# Nanobody variants against a RapZ C-terminal domain-containing protein

The target is a RapZ C-terminal domain-containing protein from Streptomyces.

Target sequence: MVRVTITTFGYVAGRAPEPVDITLDVRRHVLDTHQIPAAETRTGLDPVIADTVLSAAGVARIVDNLALLATGILDDVADARARLVKIAVGDHQGVHWAVAIGEEVARVLRMNDVETEVTHRDIVPAAP

Starting nanobody, numbered sequentially along its chain: DVQLVESGGGLVQAGGSLRLSCAASGFTFSDYDMYWGRQAPGKGREWVSGISAQGDGTAYAKSVKGRFTISRDNAKNTLYLQMNNLKPEDTALYYCARVTGKGGRKVYWGQGTQVTVSS

Backbone model:
């Protein structure tokens, strides 16, 4: 039974997903997103790209804190099976940073037996 | 010239399986993440699945997770989609895509291969 959903997105592609319980704006938490060059042909699904993202200052702490906040919301209800926690993770284009962070938050939650679903809204641009 | 040529579509009964292939040429295939998309009649184009350049990261749309498996063979410059437990709502034109990164992102689509799932 899915207890957490994570939607990653790009602010250039449109508004943040709503309604959600938590929105993380990666642009406000990572000071140098240019560590991943503009010409990069891979996404946050690639383990090398993900390692770059997750090694950046403060990112591992943000991931752990998001997972903790989600589990805290679930712990605060009498019947956690009746609660779905919705998280949105956004960066500029929704391809590298948000994708890698969303996948890692899901990994942490699953390690704690919290069934989690991830959707990468803008990993491929909308059809022309 | 980037070329993507899909194959393996056809007519199949609900519950059946198909394996799609996408032959890539005109670029260094192993440098790029690759994607499958689909377009049902009268509907917009839907992202289905993506795979990292080396094949060790994958993602799936909610509607296909657990039923479809994306894979690639970089030695053969070929992308695959194994589709199991097919449903009538999976009926669509399926095509592979390559997307360049940030900054004027370009999507190179194949012409597609038709999948039709009968009841």
């Amino acid at each position: 039974m899915v207890r957490v959903t994570i939607t990653t997105f790009g602010y250039v592609a449109g508004r943040a997903p709503e309604p959600v319980d938590i929105t993380l704006d990666v642009r406000r938490h990572v000071l140098d997103t240019h560590q991943i060059p503009a010409a990069e042909t891979r996404t946050g699904l690639d383990p090398v790209i993900a390692d770059t993202v997750l090694s950046a200052a403060g990112v591992a702490r943000i991931v752990d804190n998001l997972a903790l906040l989600a589990t805290g919301i679930l712990d605060d209800v009498a019947d956690a099976r009746a609660r779905l926690v919705k998280i949105a993770v956004g960066d500029h284009q929704g391809v590298h940073w948000a994708v890698a962070i969303g996948e890692e938050v899901a990994r942490v939650l699953r390690m704690n037996d919290v069934e989690t679903e991830v959707t990468h809204r803008d990993i491929v641009p909308a059809a022309p | 010239d980037v070329q993507l040529v899909e194959s393996g579509g056809g007519l199949v009964q609900a519950g059946g399986s198909l394996r799609l292939s996408c032959a890539a040429s005109g670029f260094t295939f192993s440098d790029y993440d690759m994607y499958w998309g689909r377009q049902a009649p009268g509907k917009g184009r839907e992202w289905v699945s993506g795979i990292s350049a080396q094949g060790d990261g994958t993602a799936y749309a909610k509607s296909v997770k657990g039923r479809f498996t994306i894979s690639r063979d970089n030695a053969k410059n070929t992308l695959y989609l194994q589709m199991n437990n097919l449903k009538p709502e999976d009926t669509a034109l399926y095509y592979c895509a390559r997307v360049t990164g940030k900054g004027g992102r370009k999507v190179y689509w194949g012409q597609g291969t038709q999948v039709t799932v009968s009841s």

Every structure and outcome here reflects a computed picture of the interface, not a laboratory measurement.

## 1. D33I/G101H

How does the starting nanobody fare with D33I in CDR1 and G101H in CDR3?

Prediction: The variant comes out behind. The binder's Asp33 hydrogen-bonds to the side chain and backbone of target Thr43, which isoleucine's side chain cannot do, while Gly101 only grazes the target. Losing those bonds may matter, but the variant has no reliable pose to confirm it.

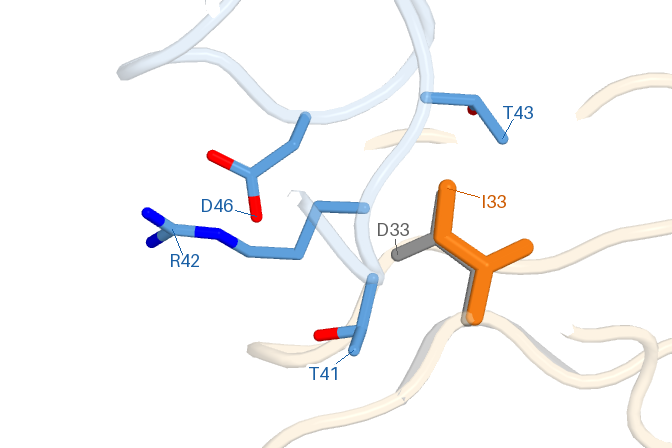
D33I is overlaid on the earlier pose, with the old side chain gray, the new one orange, and target Thr41, Arg42, Thr43 and Asp46 blue. Each close-up shows one of several predicted models, with close polar atoms joined by dashes; the discussion ignores those that don't recur across predictions.

## 2. D33N/K102Y/R105Y

What happens when D33N joins two CDR3 tyrosines, K102Y/R105Y?

Prediction: This combination falls behind the start. Binder Lys102 rests against target Ala38, and binder Arg105 hydrogen-bonds to the backbone of target Asp122 and Ile123. Tyrosine lacks arginine's multiple donors, a plausible cost, though the new contacts are uncertain.

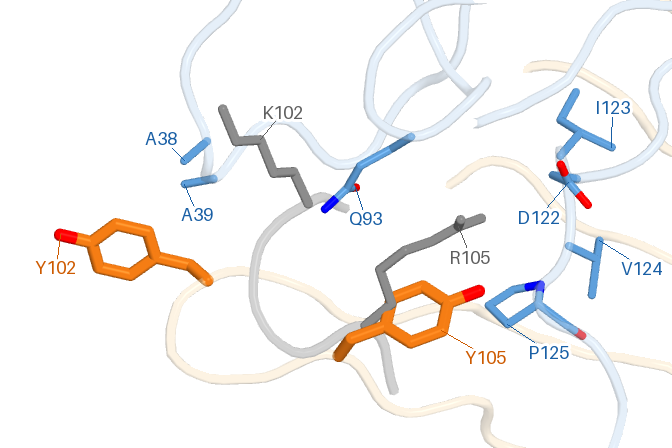
R105Y and K102Y are overlaid on the earlier pose near target Ala38, Asp122 and Ile123.

## 3. G50R/V107L

Do larger side chains, G50R in CDR2 and V107L in CDR3, help or hurt?

Prediction: They put the variant behind. In the start, Gly50 skims target Leu45 and Val107 lies against target Pro125. A long, charged arginine may fit poorly beside leucine, but without a dependable pose neither mutation can be singled out.

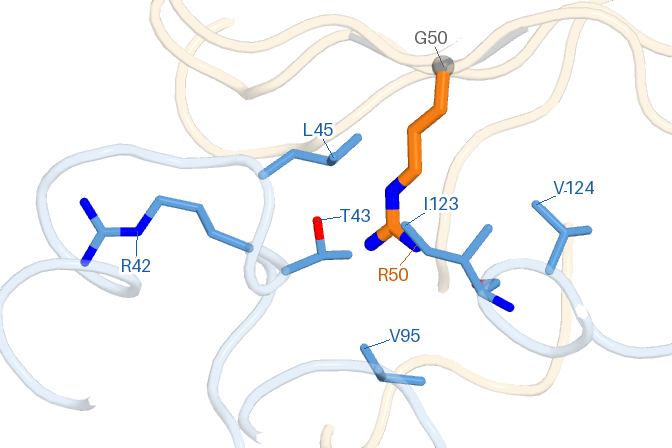
G50R is superimposed on the earlier pose near target Thr43, Leu45 and Ile123.

## 4. D31T/G101R/V107Y

Where does D31T in CDR1, together with G101R/V107Y, leave the design?

Prediction: It ends up behind, so the start remains the working design. Binder Asp31 uses its backbone to bond with target Thr41, something threonine could also do. The other mutations add bulk near target Glu40 and Pro125. The variant cannot be placed with confidence, and the old contacts do not explain why.

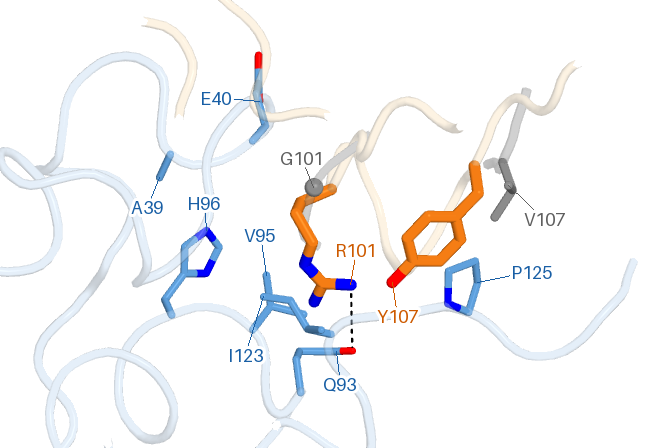
G101R and V107Y appear with target Glu40, Val95, His96 and Pro125.

## 5. Y32F/G57F

What is the effect of two phenylalanines, Y32F in CDR1 and G57F in CDR2?

Prediction: The pair comes out far ahead and is carried into the working design. Phe32 sits against target Thr41, as tyrosine does. Where Gly57 only brushes target Leu45, Phe57 packs against both Leu45 and Pro47, plausibly burying more nonpolar surface. The pose also shifts: binder Asp33 gains a backbone-to-backbone bond with target Thr41, and binder Tyr35 replaces it in bonding to the side chain of target Thr43. The credit belongs to the mutations jointly.

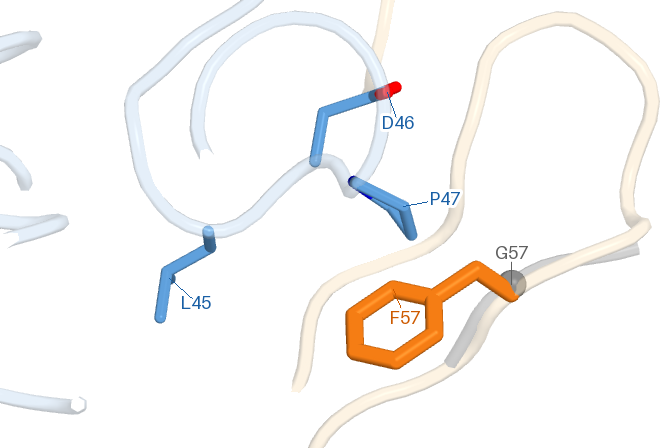
G57F appears with target Leu45, Asp46 and Pro47, the old binder overlaid on the new pose.

## 6. F32Y/G101F

How does restoring tyrosine with F32Y, while adding G101F, compare with the working design?

Prediction: It lands far behind. In the working design, Phe32 touches target Thr41 and Gly101 shares a backbone hydrogen bond with target Glu40. The added hydroxyl, the added ring or both may disturb this arrangement, but no trustworthy pose emerges.

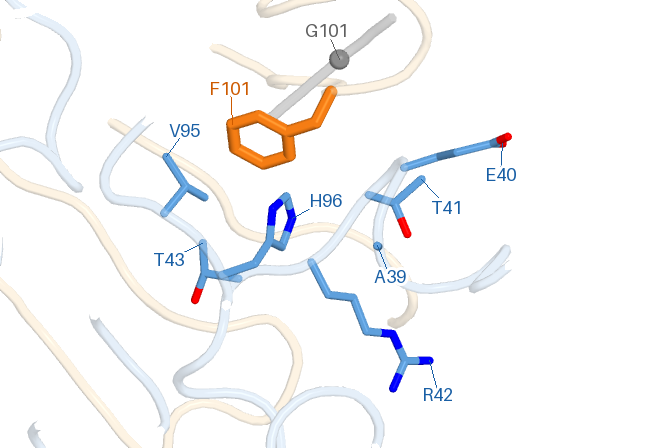
G101F is drawn with target Glu40, Arg42, Thr43, Val95 and His96.

## 7. F32Y/Q54D/G101F

What if Q54D in CDR2 accompanies F32Y/G101F?

Prediction: This variant also finishes far behind, with its placement unresolved. Binder Gln54 has no consistent target contact to lose, and aspartate there does not rescue the other two mutations.

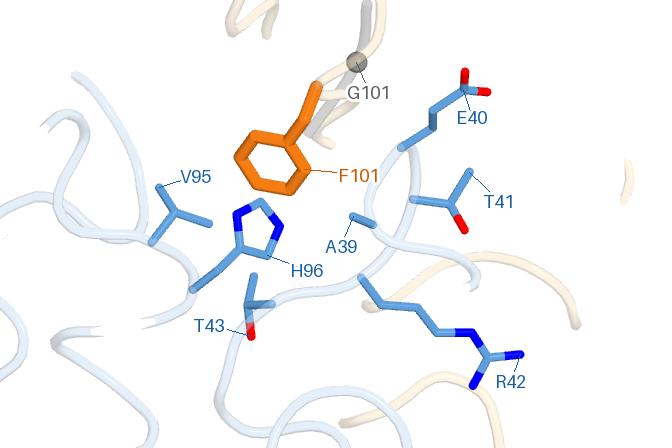
G101F is shown among target Glu40, Thr41, Arg42, Val95 and His96.

## 8. D31L/G103Y

How does the interface respond to D31L in CDR1 and G103Y in CDR3?

Prediction: The design drops far behind. Binder Asp31 now only grazes target Thr41, but the backbone of Gly103 hydrogen-bonds to target Glu40 and Gln93. Glycine permits turns that other residues resist, so tyrosine may distort this loop, although there is no firm pose to check.

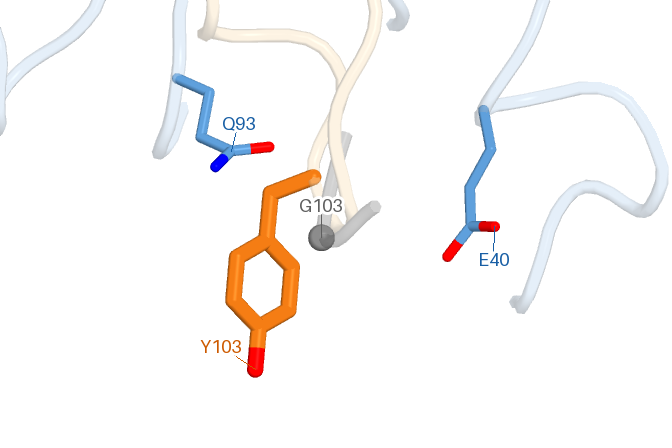
G103Y is overlaid on the earlier pose beside target Glu40 and Gln93.

## 9. D33Q/T100D

What follows when D33Q/T100D removes a negative charge from CDR1 and adds one to CDR3?

Prediction: The result is far behind, with no settled pose. Binder Thr100 hydrogen-bonds to the backbone of target Glu40 and Thr41, and aspartate there could be repelled by the glutamate. Glutamine, being longer than Asp33, may also miss that residue's bond to the backbone of target Thr43.

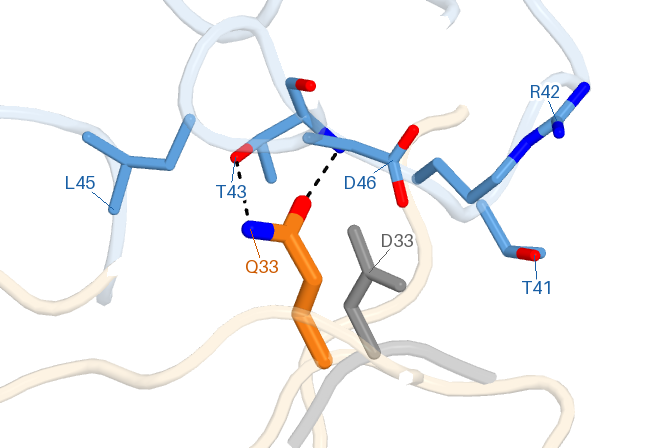
D33Q appears with target Thr41, Arg42, Thr43 and Asp46.

## 10. F57G/R105Q

Does returning to glycine with F57G, alongside R105Q, move the design ahead or behind?

Prediction: It moves far behind. F57G removes the ring lying against target Leu45 and Pro47. R105Q shortens and neutralizes a side chain that touches target Gln93 and Val95 and bonds to the backbone of Asp122. Either loss could contribute, and the new contacts cannot be read reliably.

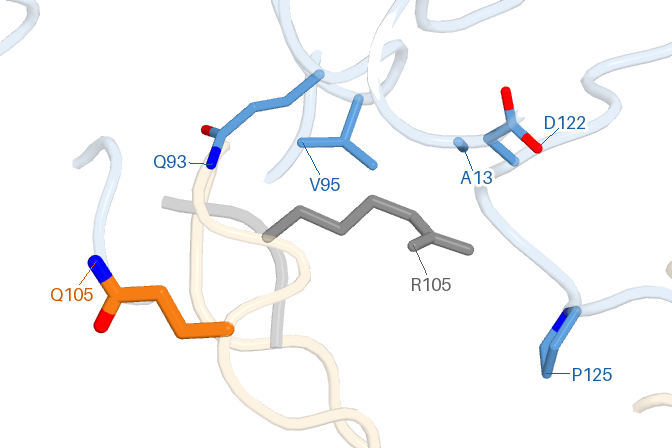
R105Q is superimposed on the earlier pose near target Gln93, Val95 and Asp122.

## 11. D33N/G104Q

How do two amide side chains, D33N/G104Q, fare?

Prediction: They leave the variant far behind and without a convincing pose. Asn33 would ease the charge repulsion between binder Asp33 and target Asp46, but might alter the bond to target Thr43. Binder Gly104 lies close to target Ala39, Glu40, Gln93 and His96, where glutamine could be crowded.

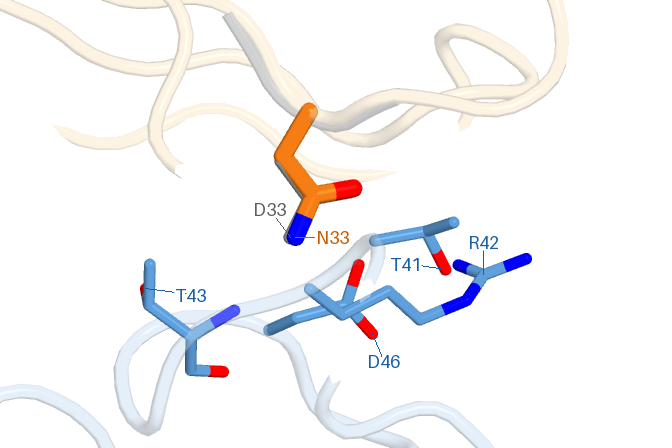
D33N is overlaid on the earlier pose with target Thr41, Arg42, Thr43 and Asp46.

## 12. Q54D/F57G/G101F

What happens when Q54D/F57G in CDR2 is combined with G101F?

Prediction: The variant comes out far ahead and becomes the working design. Phe101 keeps glycine's backbone bond to target Glu40 and adds packing against Glu40, Arg42, Thr43, Val95 and His96, spanning two target loops. Gly57 gives up most of the former ring's contact, while Asp54 reaches target Pro47 despite the like charge of nearby Asp46. As the pose shifts, binder Asp31 forms a salt bridge with target Arg42, and binder Asp33 regains its bond to the side chain of target Thr43.

Variant 7 also has Asp54 and Phe101, but with Tyr32 and Phe57. Any benefit from the new ring therefore seems to depend on the other loops.

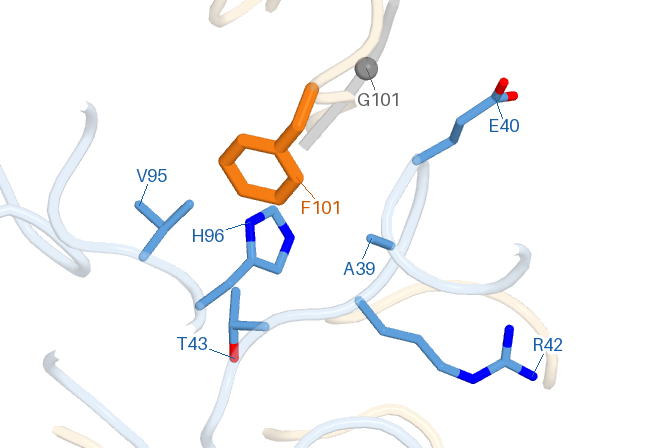
G101F is drawn among target Ala39, Glu40, Arg42, Thr43, Val95 and His96.

## 13. T58K/R105Y

Where does T58K in CDR2, paired with R105Y, place the design?

Prediction: It falls far behind. Binder position 58 only skims target Leu45 with either side chain. Tyr105 leans on target Pro125 but loses arginine's bonds to the backbone of Asp122 and Ile123. That loss is the likelier cause, though the binder's framework contacts also rearrange.

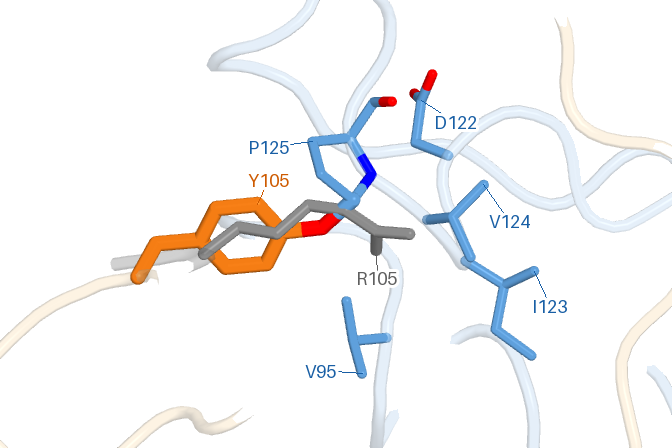
R105Y appears with target Asp122, Ile123, Val124 and Pro125.

## 14. F32Y/R105K

What do the conservative mutations F32Y/R105K do?

Prediction: The variant comes out behind. Tyr32 still touches target Thr41. Lys105 keeps the bond to target Asp122 and gains contact with Pro125, but loses the bond to Ile123. Arginine's branched tip may bridge two backbone carbonyls better than lysine's single amine, although F32Y could share the cost.

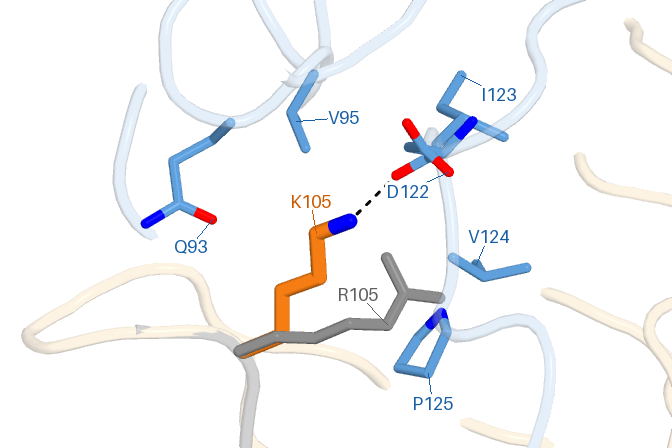
R105K is shown near target Asp122, Ile123 and Pro125.

## 15. A59M/F101Y

How does A59M in CDR2 perform together with F101Y?

Prediction: The pair finishes far behind. Binder Ala59 sits against target Ile123, where methionine may be too long. F101Y adds a hydroxyl to a ring nestled among target Arg42, Thr43, Val95 and His96, where it may lack room or a bonding partner. With the pose uncertain, both explanations stay open.

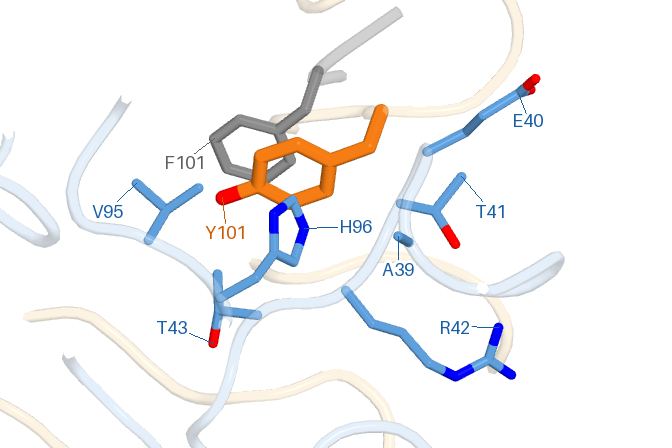
F101Y is overlaid on the earlier pose with target Glu40, Arg42, Thr43, Val95 and His96.

## What the predictions favor

The best design overall is variant 12, far ahead of the start in the prediction. It carries Y32F/Q54D/G101F, with position 57 back at glycine.

Final sequence: DVQLVESGGGLVQAGGSLRLSCAASGFTFSDFDMYWGRQAPGKGREWVSGISADGDGTAYAKSVKGRFTISRDNAKNTLYLQMNNLKPEDTALYYCARVTFKGGRKVYWGQGTQVTVSS

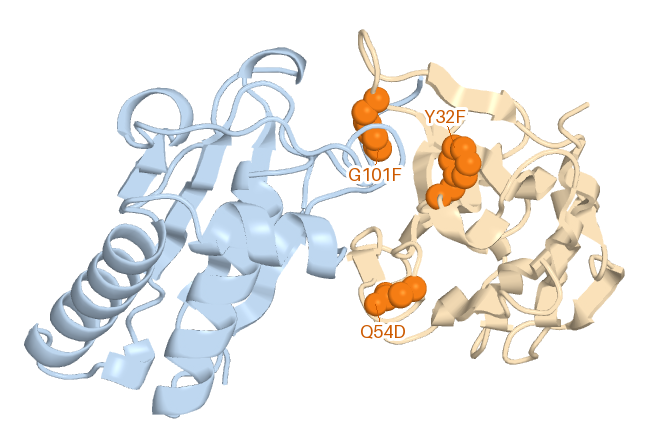
The whole final complex is shown with the target pale blue, the binder pale orange and the side chains that differ from the start as orange spheres.

In CDR3, the predictions favor phenylalanine at 101, between the target loops bearing Arg42 and Val95, and arginine at 105 to bond with the backbone of target Asp122 and Ile123. In CDR1, they favor Asp31 for a salt bridge to target Arg42, Phe32 against target Thr41, and Asp33 for hydrogen bonds to target Thr43. Compact CDR2 residues (Ser52, Ala53 and Asp54) line the target from Arg42 to Pro47, while binder Trp47 and Ala59 cover the target's nonpolar stretch from Ile123 to Pro125.

The modelled results argue against replacing binder Asp33 or Arg105, enlarging the glycines at 50, 103 and 104, or combining Phe101 with both Tyr32 and Phe57. Variants with histidine, arginine or tyrosine at 101 also fall behind. Every variant changes several residues, so these preferences are inferred from combinations. Together they point to a nonpolar ring between the two target loops, flanked by aspartate and arginine side chains that bond to the target's exposed backbone.